The target is the alkaline phosphatase synthesis transcriptional regulatory protein PhoP from Syntrophus, possibly a single domain of it: MTQTGKLILVVDDDPNLRLLLAINLEKAGFKTLEASNGVKALQLLQDHKQDPVPDLIVTDAVMPLLDGYGLIREVRSEPAFSRIPLILLTGNDGGQPVENAIRPDSYQKKPFIFSDLLAKVENLLARV

The starting design is a 63-residue minibinder: SSAAWGRKYLRRFRRLRREANDDDDDDDDEDNEEEIKKDIRKLMKLGRKYGVDVGDFFPPLLN

Computed backbone of the complex, before any changes:
Amino acid sequence: MTQTGKLILVVDDDPNLRLLLAINLEKAGFKTLEASNGVKALQLLQDHKQDPVPDLIVTDAVMPLLDGYGLIREVRSEPAFSRIPLILLTGNDGGQPVENAIRPDSYQKKPFIFSDLLAKVENLLARV
Amino acid sequence: SSAAWGRKYLRRFRRLRREANDDDDDDDDEDNEEEIKKDIRKLMKLGRKYGVDVGDFFPPLLN
Repeated sequence: MTQTGKLILVVDDDPNLRLLLAINLEKAGFKTLEASNGVKALQLLQDHKQDPVPDLIVTDAVMPLLDGYGLIREVRSEPAFSRIPLILLTGNDGGQPVENAIRPDSYQKKPFIFSDLLAKVENLLARV
Repeated sequence: SSAAWGRKYLRRFRRLRREANDDDDDDDDEDNEEEIKKDIRKLMKLGRKYGVDVGDFFPPLLN
């Protein structure tokens, strides 16, 4: 069994989908943190600013309080987190044209097969 | 094992749903078999939508 040990922050206001993603990522060998919205995701990032910082963030696009695009903006604006790869879960056929400050590193259209999301996670984590 | 994983994740699942629904958090910390089965069925339905078989985590509870 190969275990990466990488830490993935899963942000989604649907507790069922959030758990589904977290348990399947953990089955694949990752560690996970969970947040129900962008505000709580930022709080977790600040609490882990020293160690461990998440190696990748998966966030839903539509959430109360701070949505996925707002979360990306905040993450990009903080030097401690600005290089964390982000996957945005979206309900449209593709990403919309967005400014670089809120552009994710990858889009995942909902609904999706989990193995496709996992492939995006592994690809982003494997970059040199 | 899978059964140990299933009970661990079921407790986590119920806790996370309570947080999201902003319900009272003290009346759902014990085993209620029918609510457990209902929660598992919801997770299995969602898993089928996303191409994962969550039944592997809960086989003793879904016979």

The site on the target centers on a helical stretch with nonpolar P15, L17, L19, L20, L21, A22 and I23, interspersed with polar N16 and N24 and followed by charged E26 and K27. Target F112, I113 and F114 add more hydrophobic surface, while D14 in a loop and E34 on a strand supply negative charges.

Every structure and binding outcome described here comes from prediction, and none has been measured. Each design makes several changes to the binder and is compared with the current lead, which at first is the starting design.

## Design 1: A20Q/V52Q/D53G

Binder A20 in helix 1 and V52 in a loop become glutamines, and neighboring D53 becomes glycine. The starting design has no reliable placement on the target, so the old residues have no assignable contacts.

The combination is computed to be unfavorable. Its placement is also uncertain, leaving no contacts to explain the result.

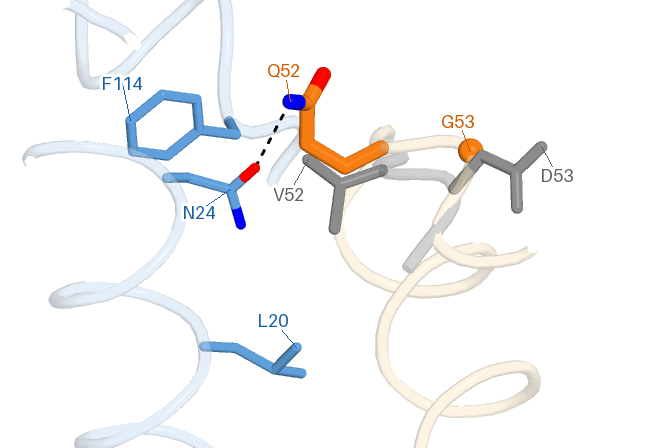
V52Q/D53G is shown with old side chains in gray, new in orange, and target L20, N24 and F114 in blue. Throughout, dashed lines are the polar contacts of just the one model drawn; the text counts only contacts that most of the models share.

## Design 2: G6A/V52Q/D53G

The same loop changes now accompany alanine in place of binder G6 in helix 1, again with no known starting contacts.

This set, too, is computed to be unfavorable. Alanine generally stabilizes a helix better than glycine, but the binder still finds no definite position.

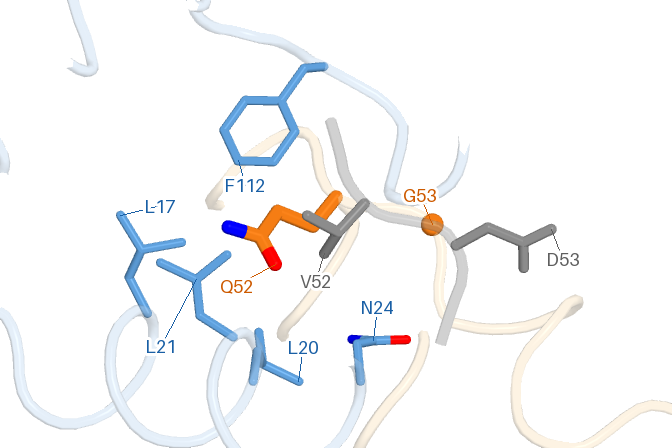
V52Q/D53G is shown with target L17, L20, L21, N24 and F112, with the old binder superimposed on the new pose.

## Design 3: F13E/G47A/D56E

Binder F13 in helix 1 trades its ring for a negative charge, G47 in helix 2 gains a methyl group, and loop residue D56 lengthens. Their original partners are unknown.

The result is computed to be unfavorable, and the starting design remains the current lead. Losing a large hydrophobic side chain may matter, though there is no trustworthy pose to check this against.

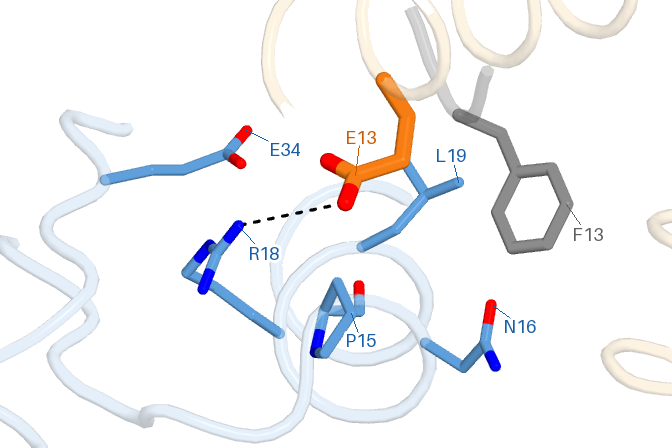
F13E is shown with target P15, N16, R18, L19 and E34.

## Design 4: R15A/D27P/E35S

Three charged binder residues with no established contacts are replaced: R15 in helix 1, D27 in the acidic loop after it, and E35 in helix 2.

Together the changes are computed to be favorable, making this the current lead. An interface can now be described, yet none of the new residues touches the target consistently. Any benefit is probably indirect, perhaps through a stiffer loop or redistributed charge.

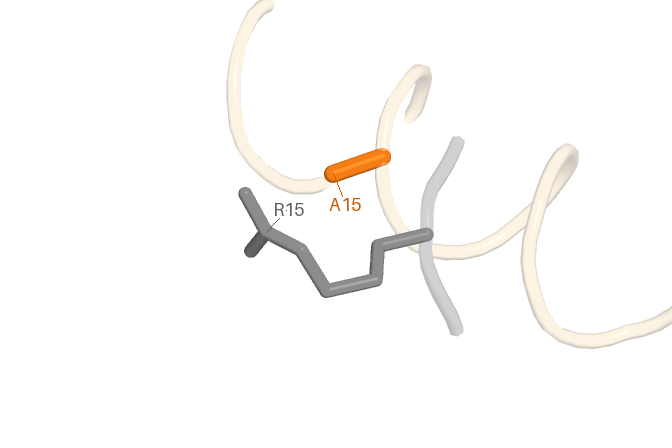
R15A is shown, with no target residue near enough to draw.

## Design 5: Y9M/A20Q/V52Q

In the current lead, binder Y9 in helix 1 rests against target L19 and I23. Binder V52 meets target L20, N24 and F114, while binder A20 has no regular partner.

The design is computed to be about neutral and is not kept. Binder M9 contacts target L20 and I23, Q52 reaches only target L20, and Q20 stays unengaged. Binder Y50 gains a hydrogen bond to target D14 but leaves P111 and F112, and binder L46 leaves target L20. These gains and losses may cancel.

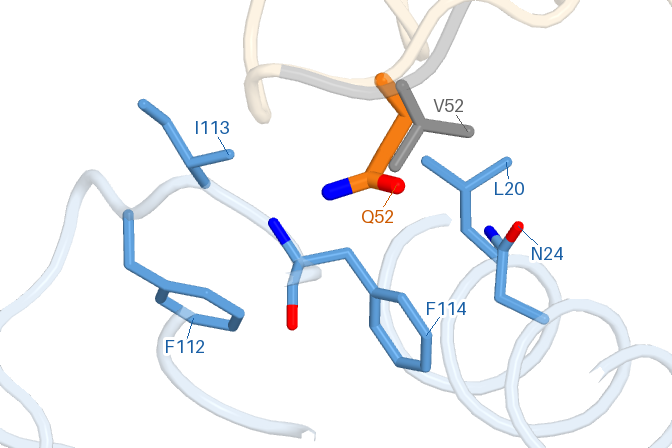
V52Q is shown with target L20, N24, F112, I113 and F114.

## Design 6: Y9F/R12S/K49I

Binder Y9 covers target L19 and I23. Binder R12, a turn along helix 1, lies against target L19 and forms salt bridges with E26 and E34. Binder K49 in helix 2 only grazes target P111 and F112.

Replacing all three is computed to be unfavorable, and the pose becomes uncertain. Serine has neither arginine's reach nor its charge, so lost salt bridges are a plausible cause, although the other changes may contribute.

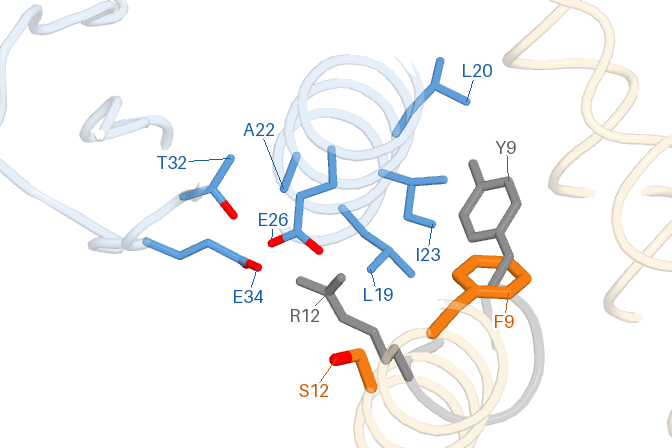
Y9F/R12S is shown with target residues including L19, I23, E26 and E34.

## Design 7: W5Q/R12I/L16Y

All three positions lie in binder helix 1. W5 leans on target E26 and K27, R12 touches target L19 and pairs with E26 and E34, and L16 sits against target P15.

The outcome is computed to be unfavorable, with no dependable placement. This second loss of binder R12 fits a role for its charge, but removing the tryptophan ring or adding bulk at position 16 could also be responsible.

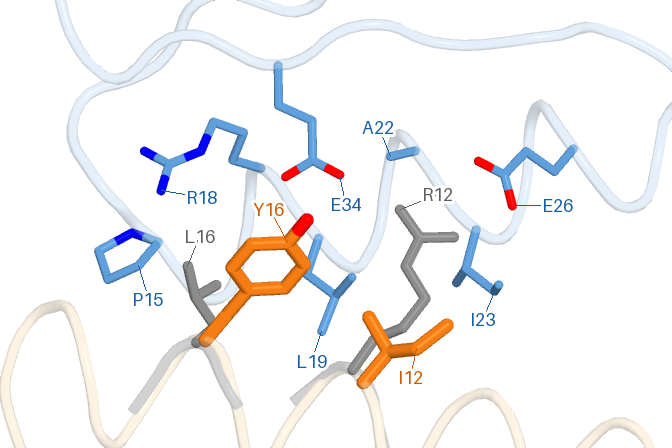
R12I/L16Y is overlaid on the earlier design's pose, with target residues including P15, L19, E26 and E34.

## Design 8: L16I/A20Q/V52Q

Binder L16, which touches target P15, becomes its isomer isoleucine. Glutamines replace binder A20, which lacks a stable contact, and V52, which meets target L20, N24 and F114.

This combination is computed to be favorable and becomes the current lead. Binder I16 reaches target P15 and L19, and Q20 brushes target P15 and N16. Binder Q52 lies among target L17, L20, F112 and F114 and hydrogen bonds to the F112 backbone. Elsewhere, binder Y9 adds target A22, and binder R12 loses its bridge to target E26. Binder Y50 exchanges target P111 and F112 for packing and a hydrogen bond with D14.

Glutamine plausibly suits position 52 because its methylene groups can meet nonpolar side chains while its amide finds backbone. However, both glutamines also appear in neutral design 5, so their value seems to depend on the accompanying changes.

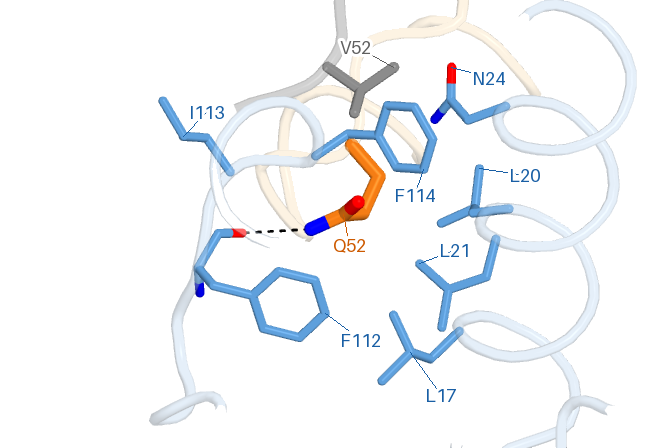
V52Q is shown with target residues including L17, L20, F112 and F114.

## Design 9: Y50Q/Q52E/P59W

Binder Y50 in helix 2 hydrogen bonds to target D14 and packs against D14, N16, L17 and L20. Binder Q52 holds the target F112 backbone and nearby hydrophobic side chains. Binder P59 in helix 3 makes no lasting contact.

The changes are computed to be strongly unfavorable, and no clear pose survives. Likely reasons are the lost aromatic surface at position 50 and a charged glutamate at 52 that cannot donate a hydrogen bond.

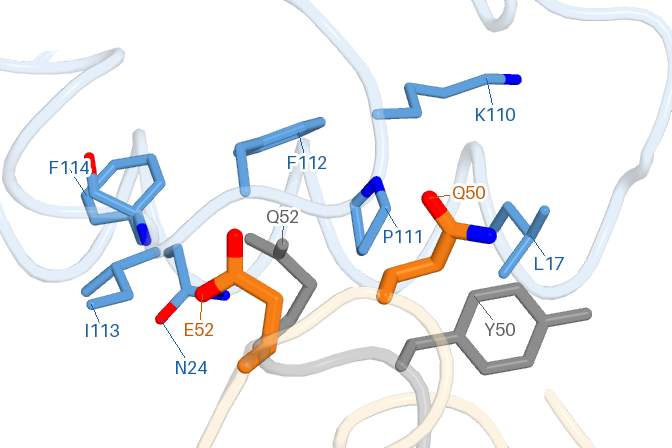
Y50Q/Q52E is shown with target residues including L17, N24, F112 and F114.

## Design 10: Y9N/L46N/V54L

Binder Y9 spans target L19, A22, I23 and E26, hydrogen bonding to the last. Binder L46 in helix 2 contacts target N16 and L20, and binder loop residue V54 contacts target L20 and I23.

This design is also computed to be strongly unfavorable and cannot be placed reliably. Two short, polar asparagines probably cover the target's nonpolar helix poorly, though the larger leucine may share the blame.

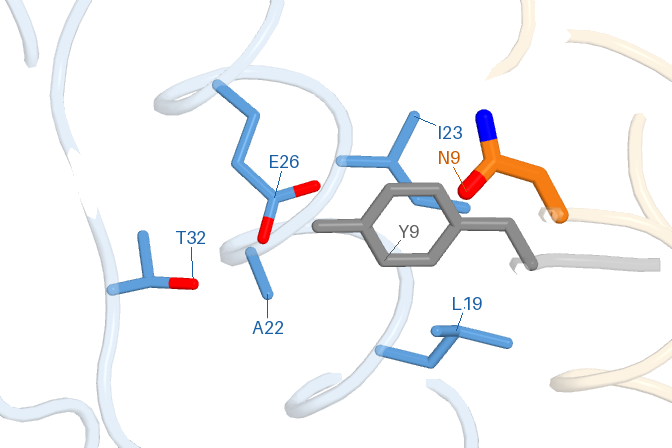
Y9N is shown with target L19, A22, I23, E26 and T32.

## Design 11: F13L/I16F/Q52R

Binder F13 and I16 both touch target L19, with I16 also reaching target P15. Binder Q52 sits against target L17, L20, F112 and F114.

The effect is computed to be strongly unfavorable, leaving the binder's position unresolved. Arginine may be too long and too charged for that patch. An aromatic ring at position 16 again accompanies a setback, as in design 7, suggesting limited room there.

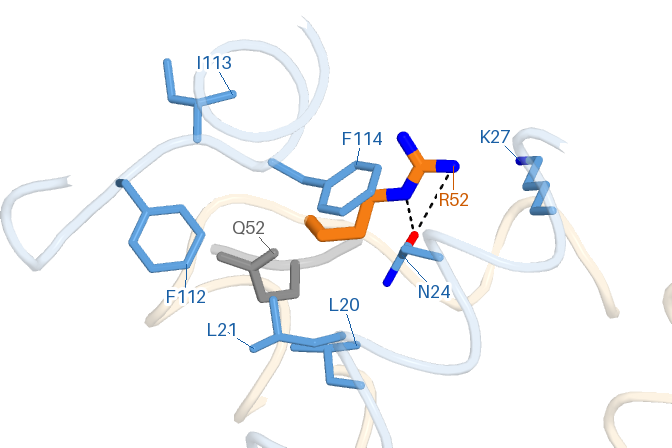
Q52R is shown with target residues including L20, L21, N24, F112 and F114.

## Design 12: L46M/Q52E/F57R

Binder L46 touches target N16 and L20, and binder Q52 occupies the patch around target F112. Binder F57 in helix 3 rests on target K27 and hydrogen bonds to it through its own backbone.

Once more the set is computed to be strongly unfavorable, without a credible pose. Every design with a charge at position 52 has fared badly, which suggests a preference for neutrality, although none tests it alone.

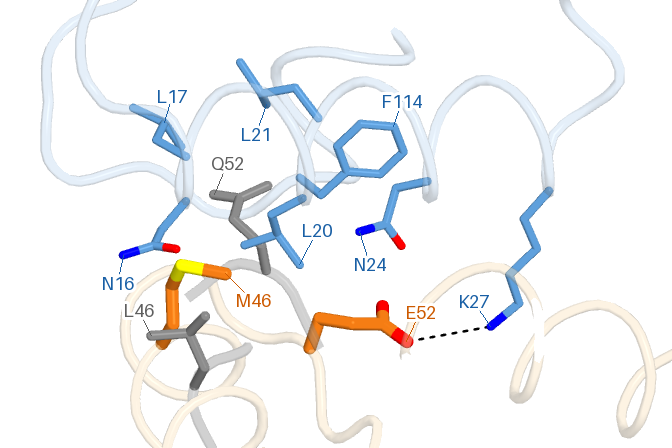
L46M/Q52E is shown with target residues including N16, L17, L20 and F114.

## Design 13: G6A/Y9M

Binder G6 has no persistent target contact. Binder Y9 lies across target L19, A22, I23 and E26, with a hydrogen bond to E26.

The pair is computed to be favorable and is carried into the current lead. Binder A6 stays off the target, and M9 touches only target I23. Binder F57 gains target N24, while binder K8 loses a salt bridge to target E26 and binder V54 leaves target L20.

These contacts do not explain the gain. Both new residues favor helices, so a steadier helix 1 is one possibility. Methionine also keeps position 9 nonpolar, unlike the asparagine in design 10.

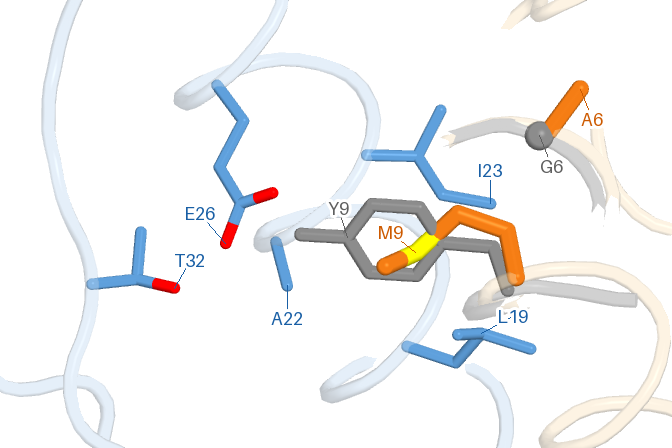
G6A/Y9M is shown with target L19, A22, I23, E26 and T32.

## Design 14: K8R/D31M/P59E

Binder K8 in helix 1, D31 in the acidic loop and P59 in helix 3 all lack consistent target contacts in the current lead.

Changing them is computed to be favorable, and this design takes over as the current lead. The new residues also have no regular partners, but binder Q52 adds target L21 and binder V54 loses target I23. A small shift in seating may be involved, though its cause is unclear.

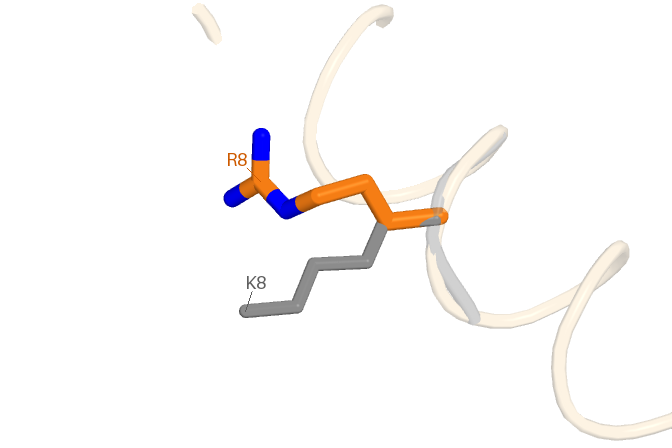
K8R is shown, with no target residue within drawing range.

## Design 15: I36E/D39Y/D56P

Binder I36 and D39 lie in helix 2, and D56 lies in the loop just before F57. None engages the target steadily.

The design is computed to be strongly unfavorable and loses its defined pose. Target contacts offer no explanation. The binder's own fold may suffer, since glutamate could disturb internal packing and proline restricts the backbone.

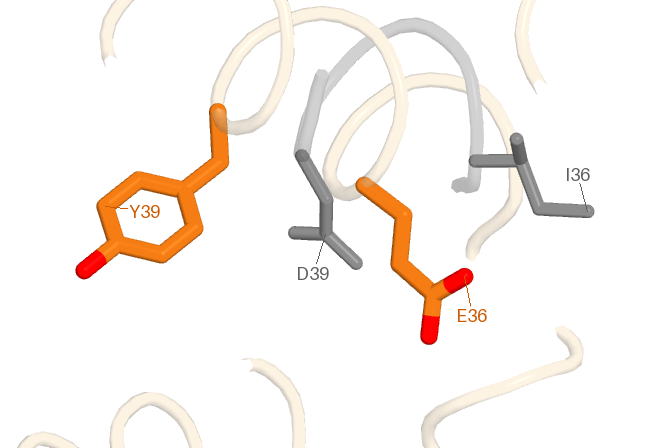
I36E/D39Y is overlaid on the earlier design's pose, with no target residue close enough to show.

## Design 16: S2A/E19A/G55E

Binder S2 near the N-terminus, E19 in helix 1 and loop residue G55 have no sustained contact with the target.

These changes are computed to be unfavorable and are dropped. The new residues remain unengaged, and binder V54 regains target I23, which does not account for the decline. The loop may need glycine's flexibility at position 55.

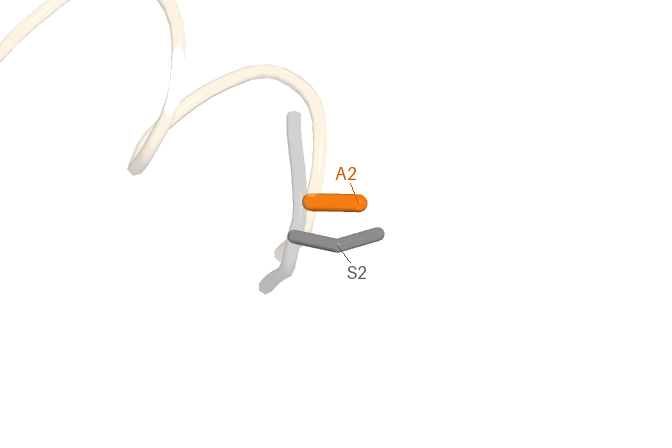
S2A is shown, with no target residue nearby to draw.

## The final design and its interface

Design 14 is the best overall, with a confidently predicted interface, and is computed to be far more favorable than the start. It carries G6A/K8R/Y9M/R15A/L16I/A20Q/D27P/D31M/E35S/V52Q/P59E.

Its sequence is: SSAAWARRMLRRFRAIRREQNDDDDDPDDEMNEESIKKDIRKLMKLGRKYGQDVGDFFEPLLN

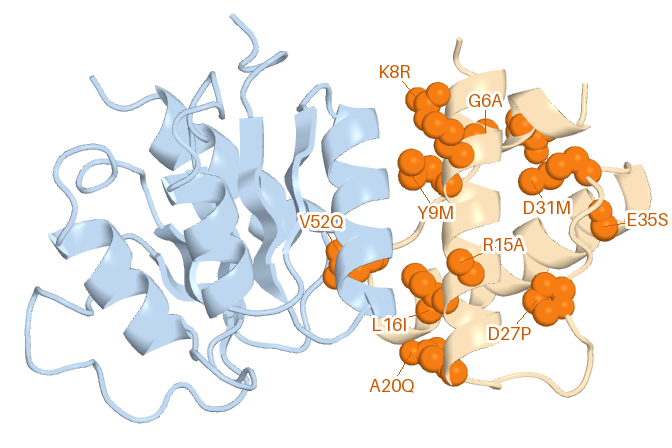
The whole final complex is shown with the target in pale blue, the binder in pale orange, and side chains that differ from the start as orange spheres.

The predictions favor a binder that covers the target's nonpolar helix with hydrophobic side chains. Binder W5, M9, L43, F57 and F58 gather around target I23, binder F13 and I16 cover target L19, and binder L46 meets target N16 and L20.

They also favor residues that combine packing with a polar interaction. Binder R12 lies on target L19 while pairing with E34, and binder Y50 covers target L17 and L20 while hydrogen bonding to D14. Neutral binder Q52 fits among target L17, L20, L21, F112 and F114, with hydrogen bonds to the backbone of both phenylalanines and from its own backbone to target N24. Beside it, binder G51 bonds backbone to backbone with target F114.

Because the changes come in groups, the cautions are inferences. The predictions argue against a charge at binder position 52, an aromatic ring at 16, loss of arginine at 12, and polar replacements at 5, 9, 46, 50 or 57. Away from the interface, they appear to favor changes that preserve the binder's helices and the shape of the loop carrying Q52.